The binder, an antibody Fv, covered a patch of helices and connecting loops on a helix-turn-helix transcriptional regulator from Lactococcus. This surface mixed charged and polar side chains with exposed backbone and several hydrophobic residues.

Target sequence: MHKNRLKEIRLEKGLTQKQLAQSLEVSPQMVLSWEKGLRNPKESTLEKIANALDVPVDYLTGKIYQIDLTVYEPSEDDIRAVKELIDNYFKKRKK

Starting design: VH: QVQLVQSGAEVKKPGESVKVSCKASGYGVTTRQMHWVRQAPGQGLEWMGWIIPLAGFTQYNEKFKGRVTITADKSTSTAYMELSSLRSEDTAVYYCARSEGGLAYWGQGTTVTVSS VL: DIQMTQSPSSLSASVGDRVTITCKASQNVGIYLAWYQQKPGKAPKLLISSIIYFQSGVPSRFSGSGSGTDFTLTISSLQPEDFATYFCQQSFHLVFTFGQGTKVEIK

Modelled complex:
Amino acid sequence: MHKNRLKEIRLEKGLTQKQLAQSLEVSPQMVLSWEKGLRNPKESTLEKIANALDVPVDYLTGKIYQIDLTVYEPSEDDIRAVKELIDNYFKKRKK
Amino acid sequence: QVQLVQSGAEVKKPGESVKVSCKASGYGVTTRQMHWVRQAPGQGLEWMGWIIPLAGFTQYNEKFKGRVTITADKSTSTAYMELSSLRSEDTAVYYCARSEGGLAYWGQGTTVTVSS
Amino acid sequence: DIQMTQSPSSLSASVGDRVTITCKASQNVGIYLAWYQQKPGKAPKLLISSIIYFQSGVPSRFSGSGSGTDFTLTISSLQPEDFATYFCQQSFHLVFTFGQGTKVEIK
């Protein structure tokens, strides 16, 4: 997990370090250590963190696949068209 | 497979309380949020609150001004929502729902009717 | 509280039409938005959550877009089974809110 990912998501969810720690039954210092990258939570702990934040664990760890479109200066219509192309590709892929 | 089974319909008078249960089956104790959402007849969805059953950590909609209490019993995999000081406008279908990045699993709903 | 406003409140459309429903948040909610479908007498069904990457059991004609305050649900080719009410829901902070709903009727 990228060290800033946890802090970013916690702040977006409106949780203090203390509130997150309470929901996980850990100390606020443990949450701080994770956010600073001083300690890395185990996979089982990552799942508990994701549950407390109400996000998928892959969203928390940054195992998302992203395509940066900013160099193309896309409109919202362009973004919707690209998303449709991606969806169609994976729909047609044999599986 | 997660299934959420709620307690049966209730008829109440103004000023009474109601306690609705939601039993999770096929998947026991959860660290995921269990939500309560209600829907008055012909109306939209209204979020009431959630609980993380393992930790007992809750969040409530302030609209209910402390009238709602959400609890869980880990040994029976059951969540509860109690709404006190009932009024006629509390007549609704009450749903429990489990969140997994969105409210992916819903109970069948419990109709609560508040009438004089 | 973050208010979620859907447009339109209702619409009628023919099978095969492209349908667009919008949802506006009263403040920035990032990407934390979900869409639900509800048929009469039934519990809502989750269609789309912006943070779930692969949503099984949802027809590919349903897509969501947007971030911040402006969000769109699109049905690319309306089918008879899509007659339902659609709700958006924000999950940005500890307090959740639903939009008021959009009823889709098929002509």
């Amino acid at each position: 997990m990228h060290k800033n990912r946890l802090k970013e998501i916690r702040l977006e969810k409106g949780l203090t370090q203390k509130q997150l720690a309470q929901s996980l039954e850990v100390s606020p210092q443990m949450v701080l250590s994770w956010e600073k990258g001083l300690r890395n939570p185990k996979e089982s702990t990552l799942e508990k963190i994701a549950n407390a934040l109400d996000v998928p664990v892959d969203y928390l760890t940054g195992k998302i696949y992203q395509i940066d479109l900013t160099v193309y200066e896309p409109s919202e219509d362009d973004i919707r068209a690209v998303k449709e192309l991606i969806d169609n590709y994976f729909k047609k892929r044999k599986k | 497979q997660v299934q959420l089974v709620q307690s049966g319909a209730e008829v109440k008078k103004p000023g009474e309380s109601v306690k609705v249960s939601c039993k999770a089956s096929g998947y026991g104790v959860t660290t995921r949020q269990m939500h309560w959402v209600r829907q008055a007849p012909g109306q939209g969805l209204e979020w009431m609150g959630w609980i993380i059953p393992l930790a007992g950590f809750t969040q409530y909609n302030e609209k209910f001004k402390g009238r709602v209490t959400i609890t869980a019993d880990k040994s029976t995999s059951t969540a509860y929502m109690e709404l006190s000081s009932l009024r006629s406008e509390d007549t609704a279908v009450y749903y429990c729902a489990r969140s997994e990045g969105g409210l992916a699993y819903w109970g069948q709903g419990t109709t609560v009717t508040v009438s004089s | 509280d973050i208010q979620m406003t859907q447009s339109p409140s209702s619409l009628s459309a023919s099978v095969g039409d492209r349908v667009t429903i919008t949802c506006k948040a009263s403040q920035n909610v990032g990407i934390y938005l979900a869409w639900y479908q509800q048929k009469p007498g039934k519990a809502p069904k989750l269609l789309i959550s912006s943070i779930i990457y692969f949503q099984s059991g949802v027809p590919s004609r349903f897509s969501g877009s947007g971030s911040g305050t402006d969000f769109t649900l699109t049905i690319s080719s309306l089918q008879p089974e899509d007659f339902a009410t659609y709700f958006c829901q924000q999950s940005f902070h500890l307090v959740f809110t639903f939009g008021q709903g959009t009823k889709v009727e098929i002509k």

All structures, and every gain, loss or tie described here, were computed rather than measured. Binder residues carry H: or L: for the heavy or light chain and are numbered sequentially along each; unprefixed residues belong to the target. Each round changed the best design so far, called the parent.

## Round 1: CDR-H2 and CDR-L2

H:Ala55 to Thr and L:Ile52 to Met were examined together. Predicted binding was essentially unaffected, and the parent was kept. In a shifted pose, H:Thr55 only grazed Glu25, where alanine had rested against Ser23. L:Met52 gave up a marginal contact with Pro56.

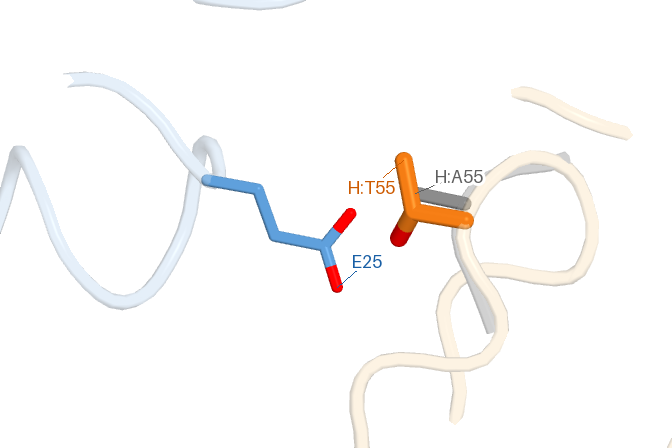
H:Ala55 (gray) to Thr (orange) near target Glu25 (blue), with the old binder overlaid on the new pose. These views use one predicted model apiece and draw its polar contacts as dashes; the text follows the consensus of the predictions, so the two can differ.

## Round 2: CDR-H1, CDR-L1 and CDR-L3

For H:Thr31 to Ser, L:Tyr32 to Ser and L:Ser91 to Arg, the computed binding verdict was much worse. No reliable complex emerged. In the parent, H:Thr31 hydrogen-bonded to Asn51 and the L:Ser91 backbone to Lys13, while L:Tyr32 bonded to Glu12 and lay against Glu12, Lys13 and Tyr59. Removing that ring, or putting a positive charge near Lys13, could have contributed.

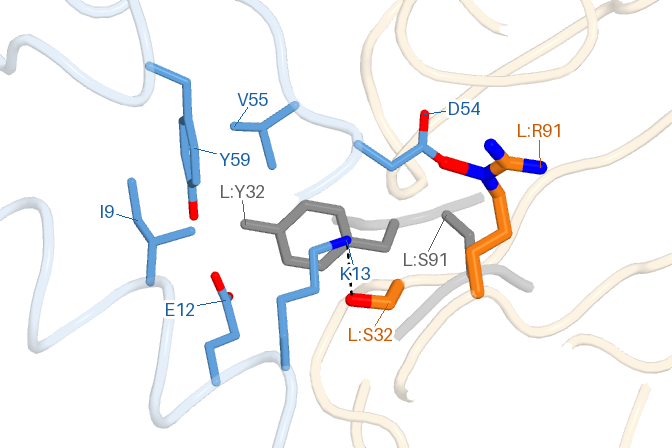
L:Tyr32 to Ser and L:Ser91 to Arg, with Glu12, Lys13, Asp54 and Tyr59.

## Round 3: CDR-H1 and CDR-L1

The mutant combining H:Thr31 to Ala and L:Tyr32 to Trp was expected to bind less avidly than the parent. Its placement was uncertain. Alanine lacked threonine's hydroxyl, and the larger indole may not have reproduced tyrosine's bond to Glu12.

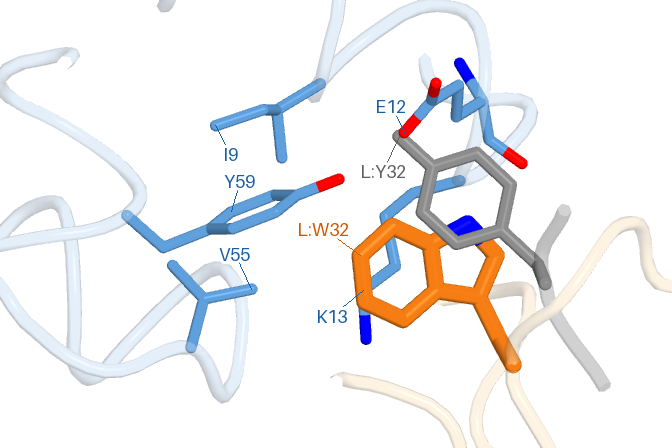
L:Tyr32 to Trp, with Glu12, Lys13 and Tyr59.

## Round 4: CDR-H3, CDR-L2 and CDR-L3

Under H:Gly101 to Ala, L:Ile51 to Leu and L:Phe92 to Arg, the modelled interaction was strongly favoured, and this variant became the parent. H:Ala101 kept the backbone hydrogen bond to Asp54 and added contact with Pro56. L:Leu51 covered Val55, Pro56 and Tyr59, as isoleucine had. L:Arg92 exchanged packing against Glu12 for a bond to its backbone, and H:Gln33 gained one to the Ala52 backbone. Fuller burial of Pro56 plausibly helped, although no change was isolated.

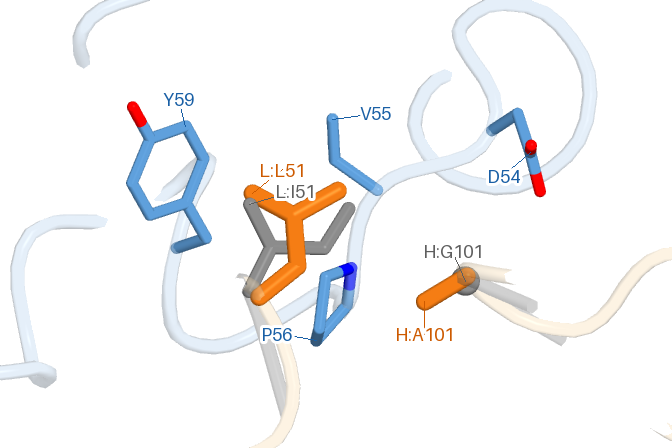
L:Ile51 to Leu and H:Gly101 to Ala, with Asp54, Val55, Pro56 and Tyr59.

## Round 5: CDR-L1

L:Ile31 to Leu was examined alone. Predicted binding was enhanced, and the change was carried forward. The contacts did not explain this: leucine touched Tyr59 less than isoleucine had, and H:Gln33 lost its bond to Ala52.

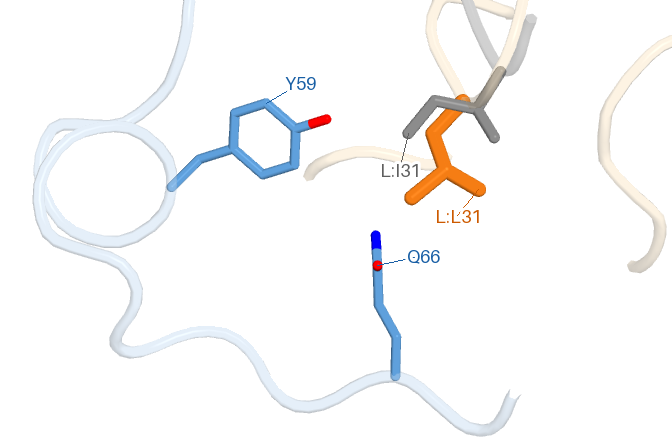
L:Ile31 to Leu, with Tyr59 and Gln66.

## Round 6: CDR-L3

For L:His93 to Gly and L:Leu94 to Ala, the computed verdict was improved binding, and both were kept. Histidine had only brushed Glu12, Lys13 and Gly14, and leucine had rested on Leu15. After a shift in pose, L:Gly93 and L:Ala94 formed backbone-to-backbone hydrogen bonds with Glu12 and Lys13, respectively. Smaller side chains may have let the main chains meet. H:Gln33 regained its bond to Ala52, while L:Arg92 lost its bond to Glu12.

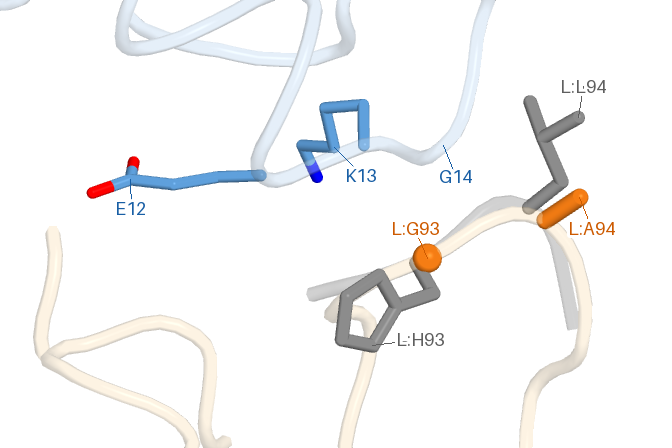
L:His93 to Gly and L:Leu94 to Ala near Glu12, Lys13 and Gly14, with the old binder overlaid on the new pose.

## Round 7: CDR-H1 and CDR-L3

The mutant with H:Thr31 to Tyr and L:Ser91 to Asp was expected to bind far less avidly than the parent. Tyrosine reached Leu24, Glu25 and Ala52 but forfeited threonine's bond to Asn51. L:Asp91 formed a salt bridge with Lys13, yet also sat near Asp54, which lost its bond to H:Ser99. Repulsion between the carboxylates may have outweighed the added contacts.

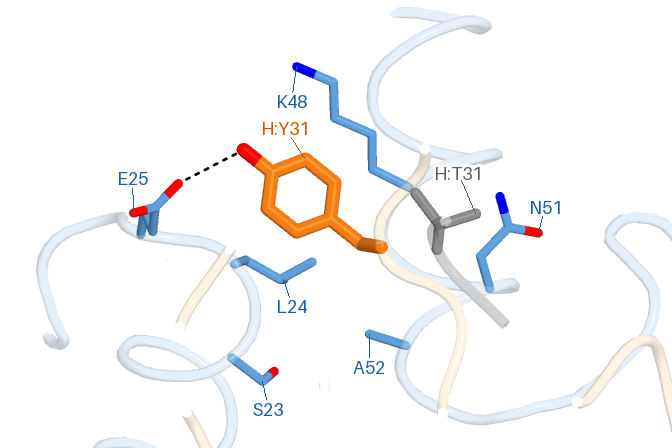
H:Thr31 to Tyr, with Leu24, Glu25, Lys48, Asn51 and Ala52.

## Round 8: CDR-H2 and CDR-L2

Under H:Phe57 to Lys and L:Tyr53 to Phe, the modelled interaction was strongly disfavoured. H:Phe57 had lain across Gln19, Gln22 and Ser23, whereas the flexible, charged lysine found no lasting partner. The binder moved, and L:Phe53 met Ile86 and Phe90 where tyrosine had been unengaged, apparently without making up the loss.

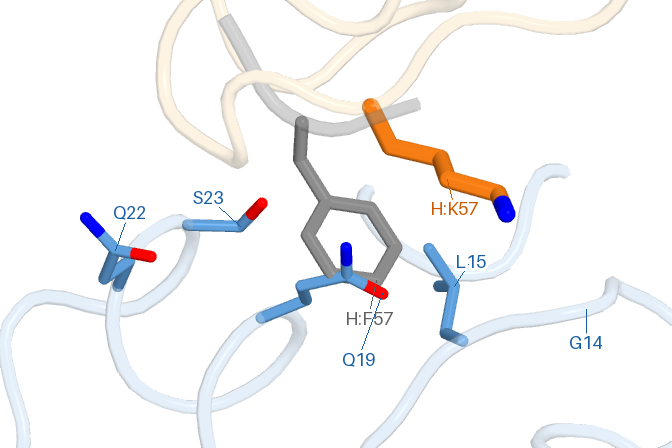
H:Phe57 to Lys, with Leu15, Gln19, Gln22 and Ser23.

## Round 9: CDR-H1, CDR-H2 and CDR-L2

H:Arg32 to Tyr, H:Phe57 to Leu and L:Phe54 to Leu were examined next. Predicted binding was greatly diminished. H:Tyr32 lost arginine's hydrogen bond to Asn51, and in the altered pose H:Thr31 lost its own. H:Leu57 retained Gln19 and Gln22 but not Ser23, while neither residue at L:54 made steady contact. The loss therefore probably arose in the heavy chain.

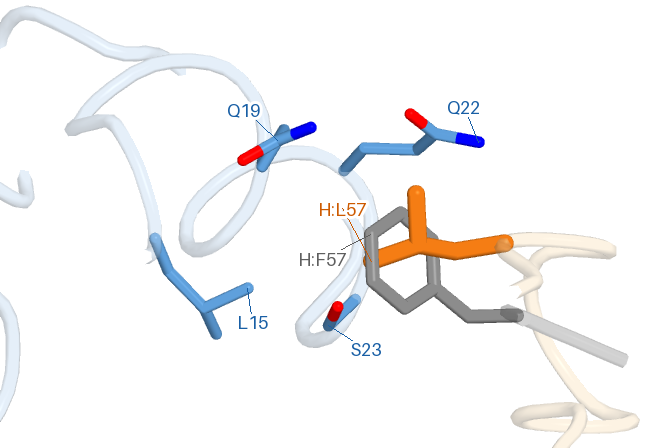
H:Phe57 to Leu, with Leu15, Gln19, Gln22 and Ser23.

## Round 10: CDR-H3 and CDR-L3

For H:Glu100 to Asn and the reversion L:Arg92 to Phe, the computed verdict was improved binding, giving a new parent. Their own contacts hardly differed: H:100 still skimmed Asp54, and L:92 still lay against Glu12. However, Asp54 gained a backbone hydrogen bond from H:Gly102 and packing from H:Ser99, although L:Ala94 lost its bond to Lys13. Removing a negative charge may have helped the loop settle around Asp54.

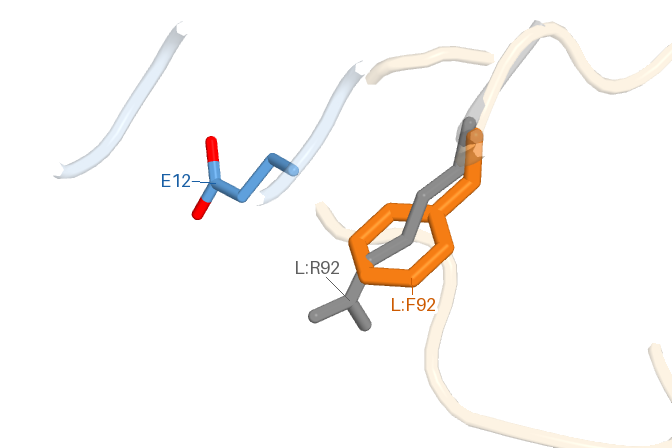
L:Arg92 to Phe near Glu12, with the old binder overlaid on the new pose.

## Round 11: CDR-H2 and CDR-H3

The mutant with H:Ile52 to Leu and H:Gly102 to Arg was expected to bind far less avidly than the parent. Leucine kept contact with Ala52 and added Ser23, but arginine lost glycine's backbone bond to Asp54. Despite its complementary charge, it may have been too bulky for this loop.

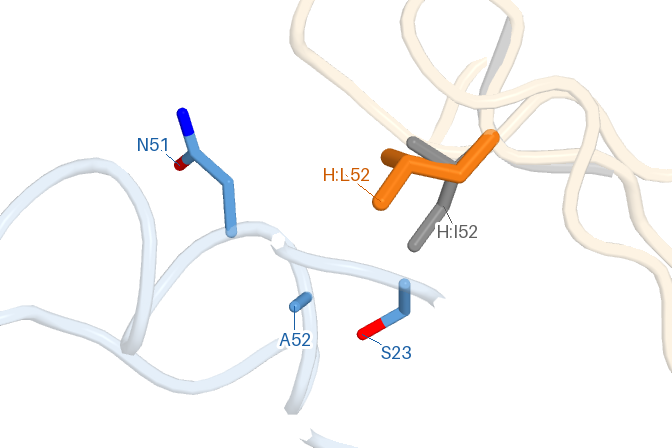
H:Ile52 to Leu near Ser23, Asn51 and Ala52, with the old binder overlaid on the new pose.

## Round 12: CDR-H3 and CDR-L1

Under H:Gly102 to Trp and L:Tyr32 to Arg, the modelled interaction was strongly disfavoured. The changes replaced hydrogen-bonding partners of both Asp54 and Glu12, but the complex was too uncertain for new contacts to be assigned.

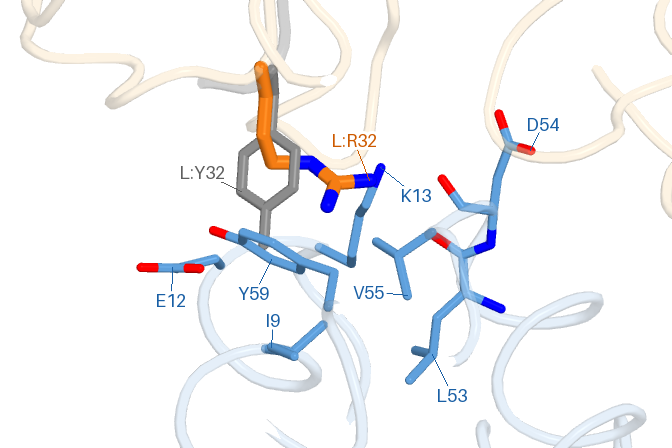
L:Tyr32 to Arg near Glu12, Lys13 and Tyr59, with the variant overlaid on the parent's pose.

## Round 13: CDR-H2 and CDR-L3

H:Leu54 to Tyr and L:Gly93 to Lys were examined together. Predicted binding was diminished. Both added contacts: tyrosine lay against Leu24 and Glu25, where leucine had only grazed Glu25, and lysine kept the Glu12 bond while adding one to the Leu11 backbone. The cost probably came from a shift in pose, in which the bonds from H:Thr31 to Asn51, H:Ser99 to Asp54 and L:Ser91 to Lys13 disappeared.

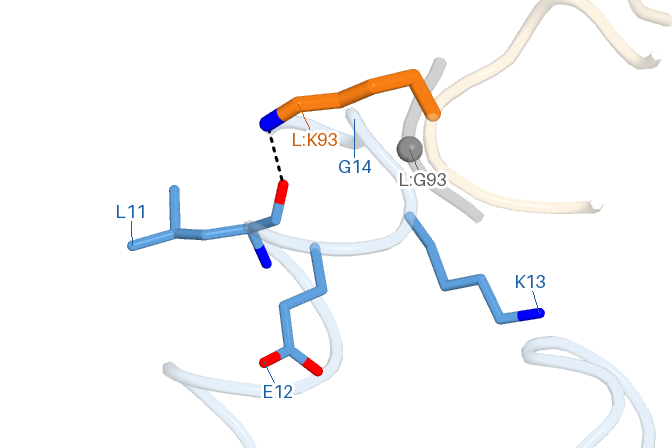
L:Gly93 to Lys, with Leu11, Glu12, Lys13 and Gly14.

## Round 14: CDR-L1 and CDR-L3

For L:Tyr32 to Leu and L:Gly93 to Lys, the computed binding verdict was much worse. Leucine touched Val55 and Tyr59 but, lacking tyrosine's reach and hydroxyl, left Glu12 and Lys13. L:Lys93 still bonded to the Glu12 backbone. The binder shifted, and L:Leu51 came away from Val55 and Pro56, possibly adding to the loss.

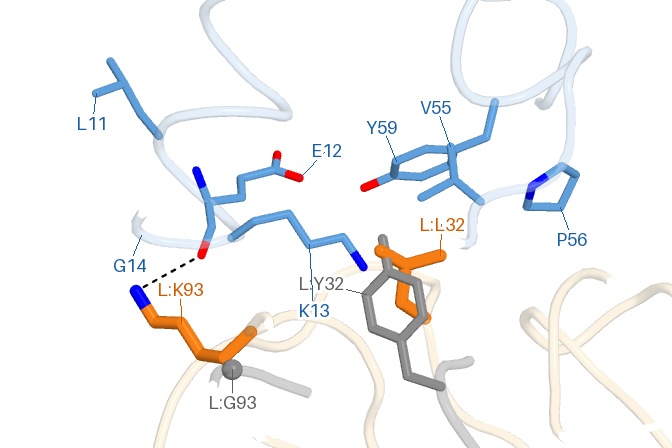
L:Tyr32 to Leu and L:Gly93 to Lys, with Glu12, Lys13, Val55 and Tyr59.

## Round 15: CDR-H3

The mutant with H:Ser99 to Val and H:Ala101 to Asp was expected to bind far less avidly than the parent. Valine still touched Asp54 but had no hydroxyl to bond with it. In the shifted pose, H:Asp101 kept the backbone bond to Asp54 but lost Pro56. Both changes plausibly made the loop a poorer host for a carboxylate.

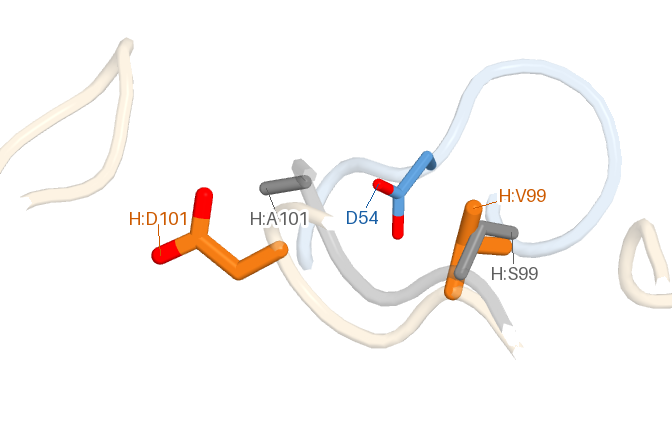
H:Ser99 to Val and H:Ala101 to Asp near Asp54, with the old binder overlaid on the new pose.

## Round 16: CDR-L1

Under L:Tyr32 to Arg alone, the modelled interaction was strongly disfavoured. No dependable pose remained. Arginine might have paired with Glu12, but it presumably could not replace the ring's fit against Tyr59 and the positively charged Lys13.

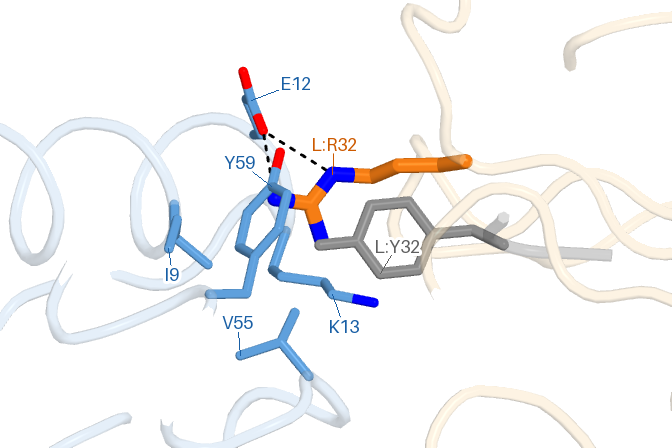
L:Tyr32 to Arg, with Ile9, Glu12, Lys13, Val55 and Tyr59.

## Round 17: CDR-L2 and CDR-L3

L:Leu51 to Lys and L:Gly93 to Ser were examined together. Predicted binding was greatly diminished, and the binder could not be placed reliably. Lysine would have brought a charge onto the hydrophobic Val55, Pro56 and Tyr59 patch that leucine covered, while serine may have constrained the backbone that bonded to Glu12.

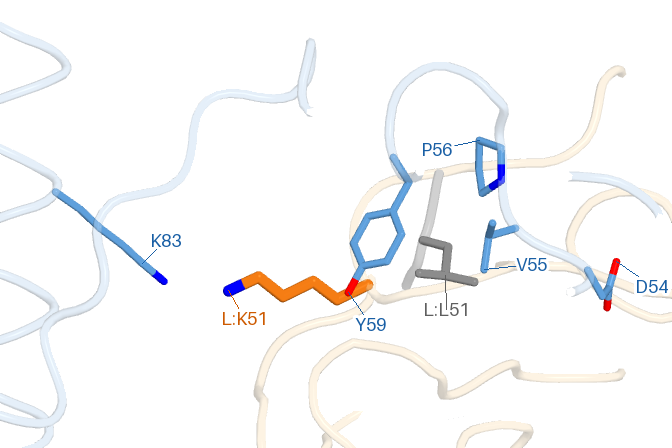
L:Leu51 to Lys near Val55, Pro56 and Tyr59, with the variant overlaid on the parent's pose.

## The best design and the target's preferences

The round 10 design was the best overall, with predicted binding far better than at the start. It carried H:Glu100 to Asn, H:Gly101 to Ala, L:Ile31 to Leu, L:Ile51 to Leu, L:His93 to Gly and L:Leu94 to Ala.

Final design: VH: QVQLVQSGAEVKKPGESVKVSCKASGYGVTTRQMHWVRQAPGQGLEWMGWIIPLAGFTQYNEKFKGRVTITADKSTSTAYMELSSLRSEDTAVYYCARSNAGLAYWGQGTTVTVSS VL: DIQMTQSPSSLSASVGDRVTITCKASQNVGLYLAWYQQKPGKAPKLLISSLIYFQSGVPSRFSGSGSGTDFTLTISSLQPEDFATYFCQQSFGAVFTFGQGTKVEIK

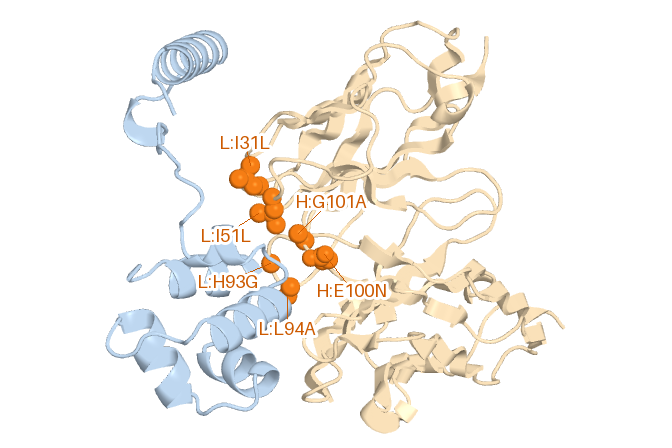
The final complex, with the target pale blue, the binder pale orange and side chains that differ from the start as orange spheres.

The predictions favoured a compact, uncharged CDR-H3 around Asp54, with a hydroxyl at H:99, alanine at H:101 against Pro56, and glycine at H:102. At Glu12 and Lys13, they favoured tyrosine at L:32 and small residues at L:91, L:93 and L:94, in a loop that bonded through its backbone. The preferred interface also had an aliphatic side chain at L:51 over Val55, Pro56 and Tyr59, a phenyl ring at H:57 across Gln19, Gln22 and Ser23, and hydrogen bonds from H:Thr31 and H:Arg32 to Asn51.

Most of these preferences were inferred from combined changes, since only L:Ile31 to Leu and L:Tyr32 to Arg were tested alone. Within that limit, the predictions argued against replacing L:Tyr32, placing acids near Asp54, enlarging H:102, putting charges at L:51 or H:57, and gaining peripheral contacts at the expense of the central hydrogen bonds.